How does a small binding domain hold a surface that is oily in some places and acidic in others? Oily patches reward side chains that exclude water. Acidic patches reward positive charge or hydrogen bonds, and penalize negative charge brought too close. The target here, a DUF5376 family protein from Moraxella, presents both kinds of surface side by side, and the binder is a nanobody that must satisfy them together. Everything below, structures and outcomes alike, is computed by a structure prediction model rather than measured, and real binding may differ.

Target sequence: MNINFFYKESETFKDGVFRPIAVCDGINKNYEIFCEYISELDIEFTKNIICNINESNFSFNISSESWGCEIDGDFIKIYFLYDEENPDYTSFISLNDFKFIINAWMDFLVKEDRNGVRLSLNSP

Starting nanobody, the first template: QVQLQESGGGLVEAGGSLRLSCLGSGLFIGLYLMGWFRQAPGKEREFVASISSAGDITNYADSVKGRFTISRDNAKNTVYLQMSSLKPEDTAVYYCAGENYYGASVWGQGTQVTVSS

Modelled complex:
């Protein structure tokens, strides 16, 4: 399974604003929701998430504007803030995958790489 | 079924203000890039303003910069357009629009704004 980071202009609004976005290849609800969550993280917030995780500070608020995000042992729970109990809008991913992907997202934002980035999560 | 419903249009004197609202129904606008378009008689529909799903990134057409403010309240499932210093040239039907994460768009039916000189 692959996650792609790139900059995209809205096809509907065509407003000249290119926004960073993470998109999951294939059908996997957990990573689709995770990608929607990541797409809401700016450089400053992403940096704070990484720093607090590296210091084992799991009380730091890592929820985005639309997605609640909580560390639950070895897993991350992501849920929709405006329908919190709906399982169709709930994702669970491993803390290891979260760390890998969030560090890659930080690097992508810092570099402002307009050519995009592709991450492979299929491990041997 | 109507998924976006605009309100708050009407007749106002030049220099006046209006606030438009766009209420989502049957969808969660918090998952959408939202915005406004307008169409004057005999003209093409034109972009007015956009606001990111989180509300942290806004953009405006040059013709409305400094006079119009877009905002959203995802808890109320609503997007707003505060219009100030209105001009007769702002007379149009104003349409609310949204684009989801996958690029699919949704449109409202429009609300008339008429600015008298």
């Amino acid at each position: 399974m692959n996650i792609n980071f790139f900059y995209k202009e809205s096809e509907t609004f065509k407003d000249g604003v290119f926004r960073p976005i993470a998109v999951c290849d294939g059908i996997n609800k957990n990573y689709e929701i995770f990608c929607e969550y990541i797409s809401e993280l700016d450089i400053e917030f992403t940096k704070n998430i990484i720093c607090n995780i590296n210091e084992s500070n799991f009380s730091f608020n890592i929820s985005s504007e639309s997605w609640g995000c909580e560390i639950d042992g070895d897993f991350i729970k992501i849920y929709f803030l405006y329908d919190e109990e709906n399982p169709d809008y709930t994702s669970f991913i491993s803390l290891n995958d979260f760390k890998f992907i969030i560090n890659a997202w930080m690097d992508f934002l810092v570099k402002e790489d307009r050519n995009g980035v592709r991450l492979s999560l299929n491990s041997p | 079924q109507v998924q976006l419903q605009e309100s708050g249009g009407g007749l106002v004197e030049a220099g006046g203000s209006l606030r438009l609202s766009c209420l989502g129904s049957g969808l969660f606008i918090g998952l959408y890039l939202m915005g406004w378009f307008r169409q004057a008689p005999g003209k093409e529909r034109e972009f007015v303003a956009s606001i990111s799903s989180a509300g942290d990134i806004t953009n405006y057409a040059d013709s409305v910069k400094g006079r119009f403010t877009i905002s959203r309240d995802n808890a109320k499932n609503t997007v707003y357009l505060q219009m100030s210093s209105l001009k007769p040239e702002d007379t149009a039907v104003y349409y609310c629009a949204g684009e989801n994460y996958y690029g699919a768009s949704v449109w409202g039916q429009g609300t008339q704004v008429t600015v008298s000189s």

Residues are numbered sequentially along each chain shown, not by an antibody scheme. On the target, F13, W67, F80 and Y82 supply aromatic surface, while D15, E32, E36, E40, D42 and E65 supply acid. The binder meets them with its three CDR loops and a few framework residues. Each step changes the current template, which is replaced only when a variant is predicted to improve on it.

## Step 1: G98T

Q: G98 lies in the binder's CDR3 and only grazes target F13. What does a threonine do there?

A: The variant is predicted to bind far worse, and the template stays as it is. The model no longer places the binder with any confidence, so there are no new contacts to read. A likely reason is that glycine, having no side chain, allows backbone shapes and close approaches that threonine does not.

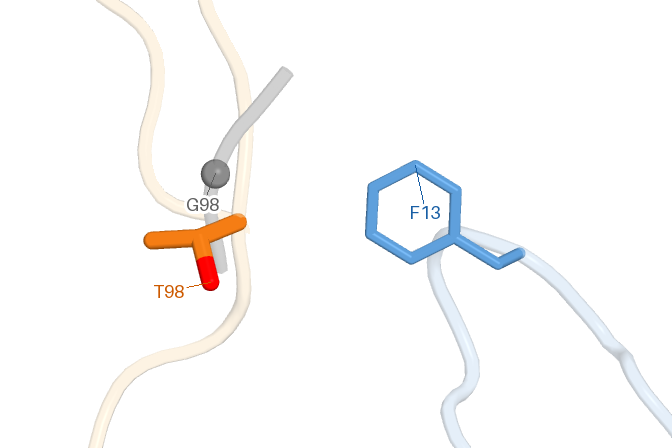
Close-up of G98T, with the old side chain in gray, the new one in orange and the target's F13 in blue. In every panel, a dashed line is a polar contact in that particular model; the discussion ignores those that don't recur across predictions.

## Step 2: L33F + S50P

Q: In CDR1, L33 packs against target F13 and R19. In CDR2, S50 touches F13 and hydrogen-bonds to D15. What follows from making L33F and S50P together?

A: The calculation sees almost no difference, so the template is kept. F33 still covers F13 and R19 and reaches S10 as well, while P50 loses the bond to D15 and merely skims F13. Binder T58 now hydrogen-bonds to D15, which may help to offset that loss. The pair does not show what either substitution does alone.

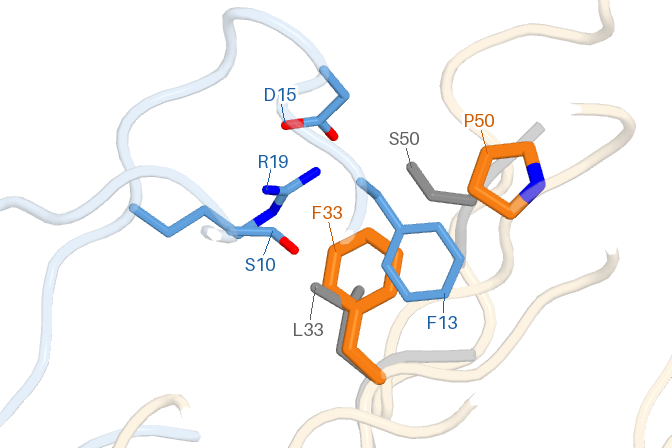
Close-up of L33F + S50P with the target's S10, F13, D15 and R19.

## Step 3: L33E

Q: The same L33, packed on target F13 and R19, now becomes glutamate. How does an acid fare in this place?

A: It is strongly disfavored by the calculation, and L33 remains in the template. No reliable placement of the binder emerges. Target R19 might seem a partner for the new charge, but glutamate is probably costly to bury against the ring of F13.

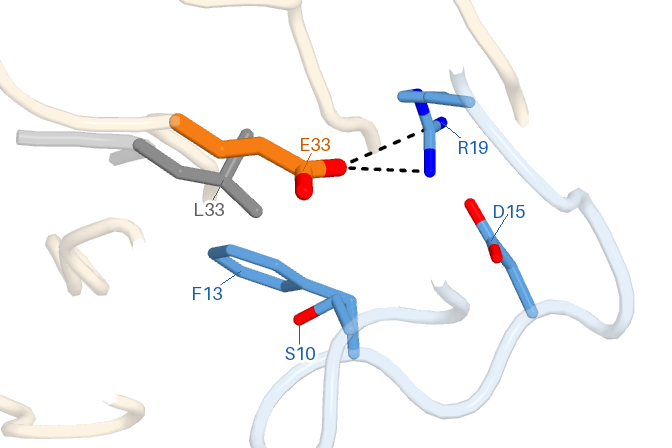
Close-up of L33E with the target's S10, F13, D15 and R19.

## Step 4: L31N + E99Y

Q: L31, in CDR1, packs on target W67 and F80. E99, in CDR3, hydrogen-bonds to S10 and T12 and to the backbone of E11 and T12. What happens when L31N and E99Y are made at once?

A: The double variant is predicted to bind far worse, and the template is unchanged. The model again finds no dependable pose. Asparagine is a poorer match for aromatic rings than leucine, and tyrosine lacks the carboxylate of E99, so either substitution could be responsible.

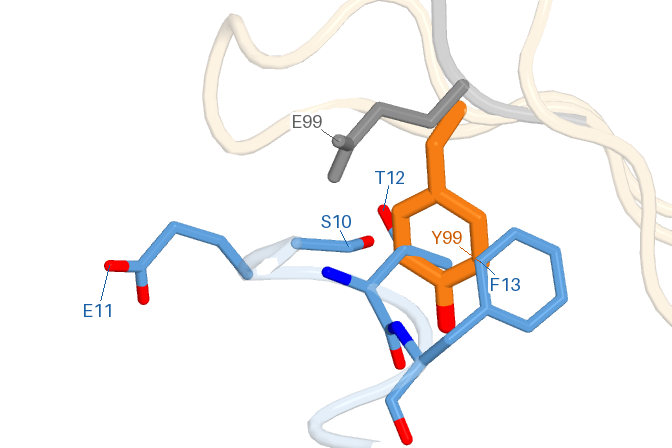
Close-up of E99Y, laid onto the earlier design's pose, with the target's S10, E11, T12 and F13.

## Step 5: G55R + N100D

Q: Neither G55, in CDR2, nor N100, in CDR3, has a steady contact with the target. What changes with G55R and N100D?

A: The pair is favored by the calculation, and both substitutions enter the template. R55 packs against target D42, and its backbone hydrogen-bonds to E65. D100 still touches nothing steadily. Positive charge beside acidic residues offers a plausible reason, though N100D was never tested alone and its share is unknown.

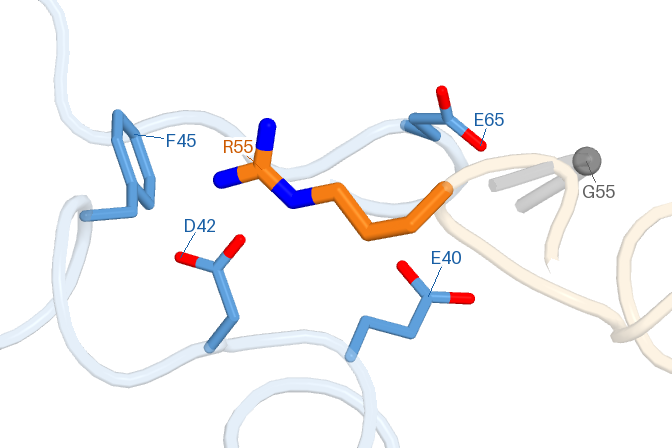
Close-up of G55R, with the old binder laid onto the new pose, and the target's E40, D42, F45 and E65.

## Step 6: L33A

Q: L33 still packs on target F13 and R19. What if it is cut back to alanine?

A: This variant is predicted to bind worse, so L33 stays. A33 keeps F13 but no longer reaches R19, and nearby framework residue W107 loses T12. Alanine is nonpolar like leucine but smaller, and probably covers too little of the surface.

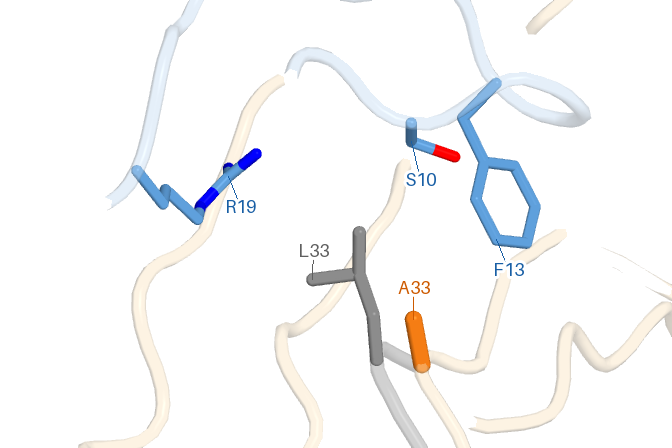
Close-up of L33A with the target's S10, F13 and R19.

## Step 7: A97V

Q: A97, in CDR3, packs on target F13. What does the slightly larger valine bring?

A: Very little: the prediction is roughly level with the template, which is not replaced. V97 still packs on F13. Elsewhere, binder F28 gains Y82 while W107 loses T12. Both side chains are small and nonpolar, which fits the near-equal result.

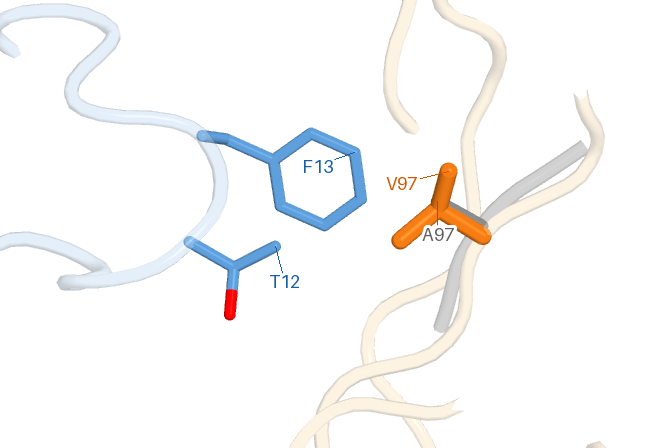
Close-up of A97V with the target's T12 and F13.

## Step 8: G35Y + S50R

Q: G35, in CDR1, lies at the edge of contact with target F13, while S50 packs on F13 and hydrogen-bonds to D15. What is the effect of G35Y and S50R together?

A: The calculation disfavors the pair heavily, and the template carries on without it. The binder has no confident position in the model. Arginine could in principle attract D15, but two much larger side chains may simply not fit here. Which one does the harm cannot be told.

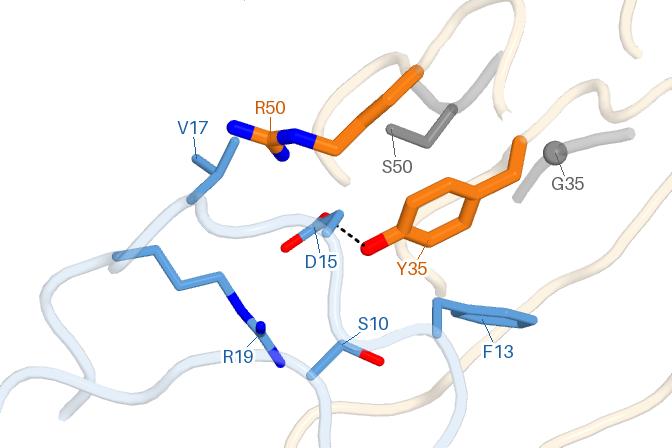
Close-up of S50R + G35Y with the target's S10, F13, D15, V17 and R19.

## Step 9: R55Y + Y101W

Q: R55 now packs on target D42, with a backbone bond to E65. Y101, in CDR3, packs on I21 and E36 and hydrogen-bonds to the backbone of A22. What do R55Y and Y101W do in combination?

A: Together they are predicted to bind worse, and neither is adopted. Y55 gives up D42 and E65 for a hydrogen bond to the backbone of E40. W101 keeps all the contacts of Y101 and adds S39. Losing arginine's positive charge near the acids is one possible reason, but the larger ring at 101 may also contribute.

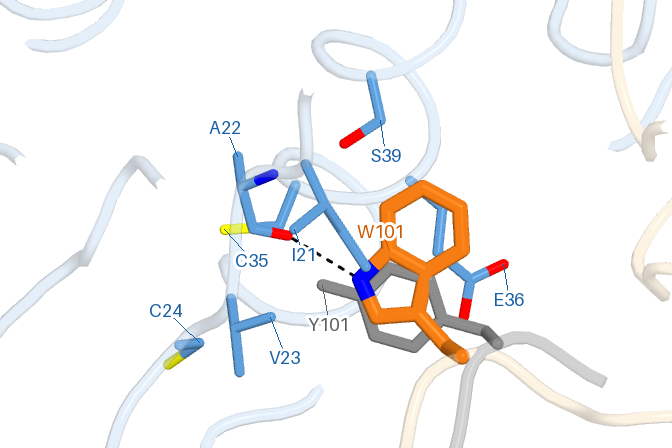
Close-up of Y101W with the target's I21, A22, V23, C24, C35, E36 and S39.

## Step 10: Y102K

Q: Y102, in CDR3, hydrogen-bonds to target E32. What does lysine do in its place?

A: The outcome is about even, and the template keeps its tyrosine. K102 does not take over the bond to E32 and comes only lightly near K8, a residue of the same charge. Neighboring Y101 now bonds to E32 instead, which may explain why little is lost.

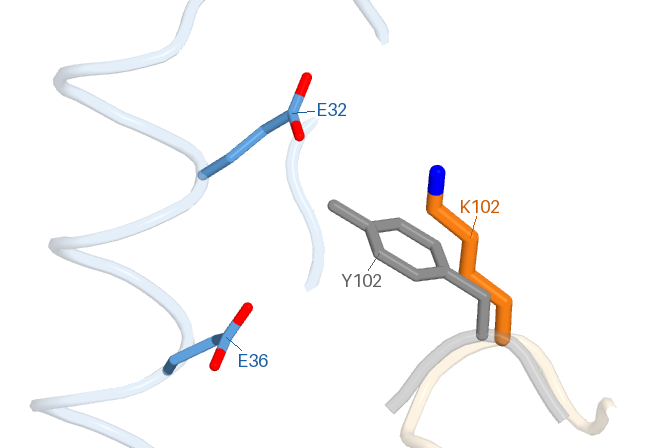
Close-up of Y102K with the target's E32 and E36.

## Step 11: L31N

Q: L31 packs on target W67 and F80. What does asparagine do here as a single substitution?

A: It is disfavored by the calculation, so leucine remains. N31 loses W67 and makes only faint contact with E36, S66 and F80. A polar side chain is probably a poor cover for aromatic surface. The loss is smaller than in step 4, which suggests that E99Y added to the harm there, although the template has changed in between.

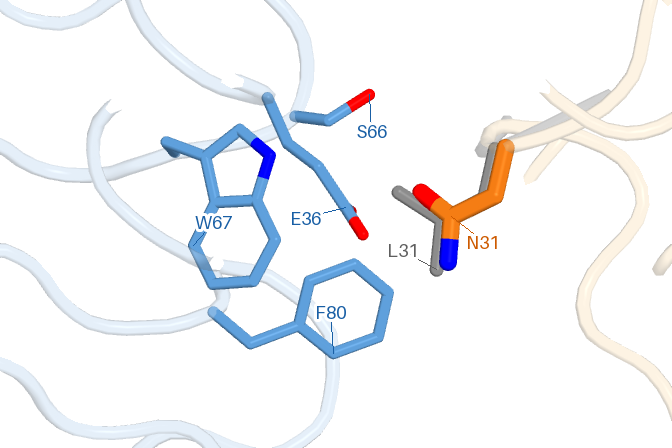
Close-up of L31N with the target's E36, S66, W67 and F80.

## Step 12: G30V

Q: G30, in CDR1, offers target S66 a backbone hydrogen bond and has no side chain to add. What does valine change?

A: The variant is predicted to bind far better and becomes the new template. V30 packs on S66, F80 and Y82, and binder F28 now reaches Y82 too. R55 loses its backbone bond to E65, but N74 gains a hydrogen bond to that residue. The likely reason is that a nonpolar side chain now covers aromatic surface that glycine left open.

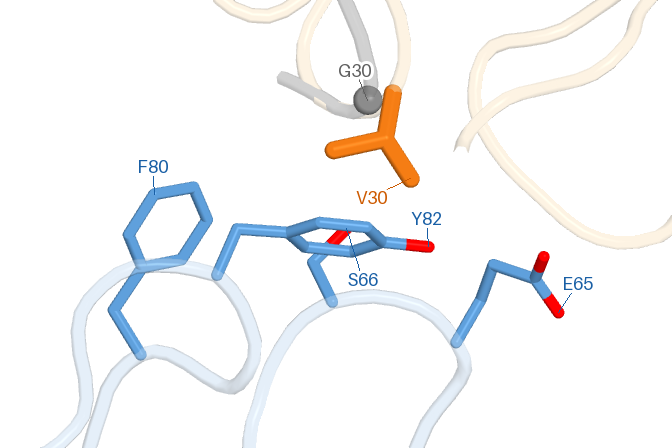
Close-up of G30V with the target's E65, S66, F80 and Y82.

## Step 13: G98K

Q: G98, which grazes target F13, is changed again, this time to lysine. How does a long, charged side chain behave there?

A: It is predicted to bind far worse, and the glycine is retained. K98 has no steady contact with the target, even though Y101 gains V23 and a bond to the backbone of C35. Since T98 and K98 differ so much in size and charge, the shared problem may be the loss of glycine itself.

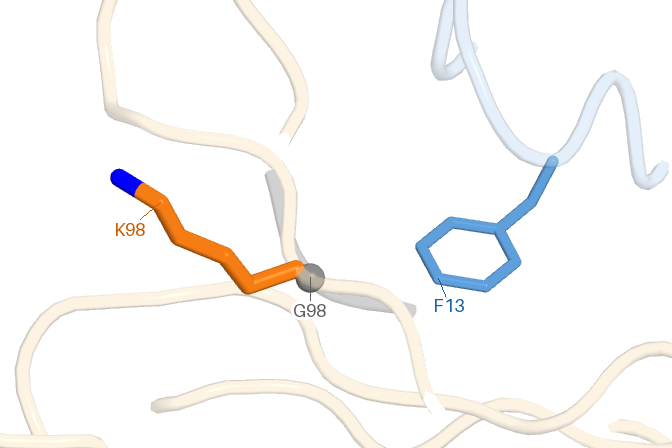
Close-up of G98K with the target's F13.

## Step 14: F28L + Y101L

Q: F28, in CDR1, packs on target F80 and Y82. Y101 packs on I21, C35 and E36 and hydrogen-bonds to the backbone of A22. What if both become leucine?

A: The double variant is disfavored by a wide margin, and the template stands. L28 keeps F80 but loses Y82. L101 packs on I21, V23 and E36 without the bond to A22, as leucine has no hydroxyl group to make it. Both losses are plausible causes, and this step cannot separate them.

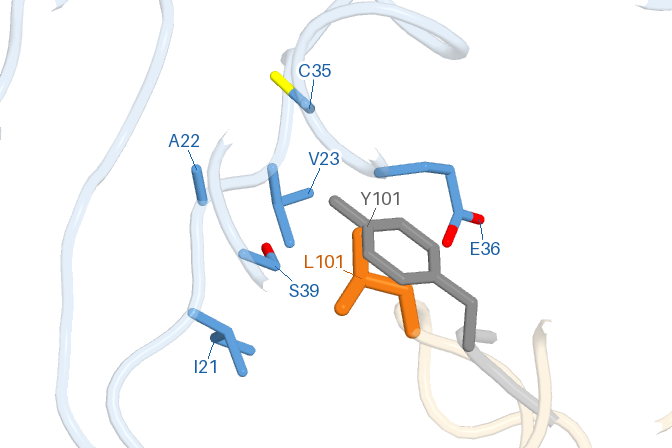
Close-up of Y101L with the target's I21, A22, V23, C35, E36 and S39.

## Step 15: I57G

Q: I57, in CDR2, makes no steady contact with the target. What does removing its side chain do?

A: The calculation favors the change, and G57 joins the template. It touches the target no more than I57 did, so the contacts do not explain the gain.

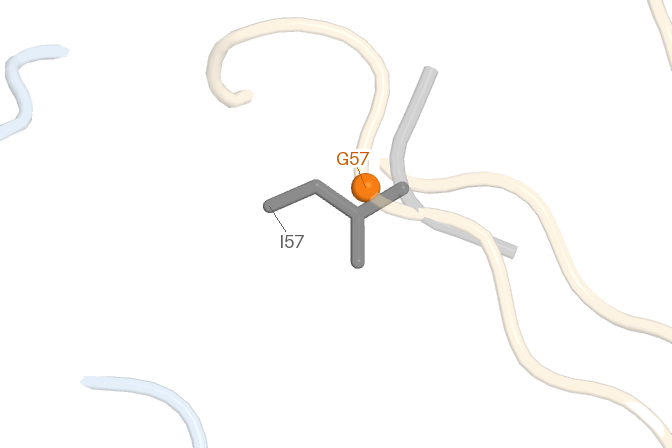
Close-up of I57G, where no target residue is close enough to be drawn.

## What this target wants from a binder

The best design overall is the template left after step 15, carrying G30V, G55R, I57G and N100D. It is predicted to bind far better than the starting nanobody.

Final sequence: QVQLQESGGGLVEAGGSLRLSCLGSGLFIVLYLMGWFRQAPGKEREFVASISSARDGTNYADSVKGRFTISRDNAKNTVYLQMSSLKPEDTAVYYCAGEDYYGASVWGQGTQVTVSS

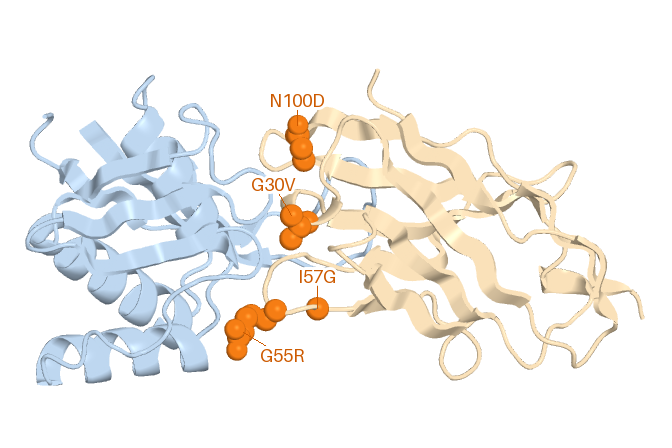
The whole final complex, target pale blue and binder pale orange, with the side chains that differ from the start as orange spheres.

The predictions favor a nonpolar CDR1 against the target's aromatic surface. Position 30 gains most from valine, over F80 and Y82. Position 31 prefers leucine to asparagine. Position 33 needs a nonpolar side chain of some size against F13: alanine is too small and glutamate fares far worse, while phenylalanine appears tolerable, though it was seen only alongside S50P.

In CDR3, the predictions favor leaving G98 alone, since both replacements cost heavily. Y101 combines ring packing with a bond to the backbone of A22, and E99 bonds to S10, E11 and T12. Keeping both is prudent, but their replacements were tried only in pairs. Positions 97 and 102 are more forgiving of the changes tried.

In CDR2, arginine at 55 suits the acidic ground around D42, with the doubt that its partner changes leave. Glycine at 57 is favored for reasons the contacts do not show. Above all, the predictions advise against placing acid or small side chains over F13, polar ones over W67 and F80, or any side chain at 98.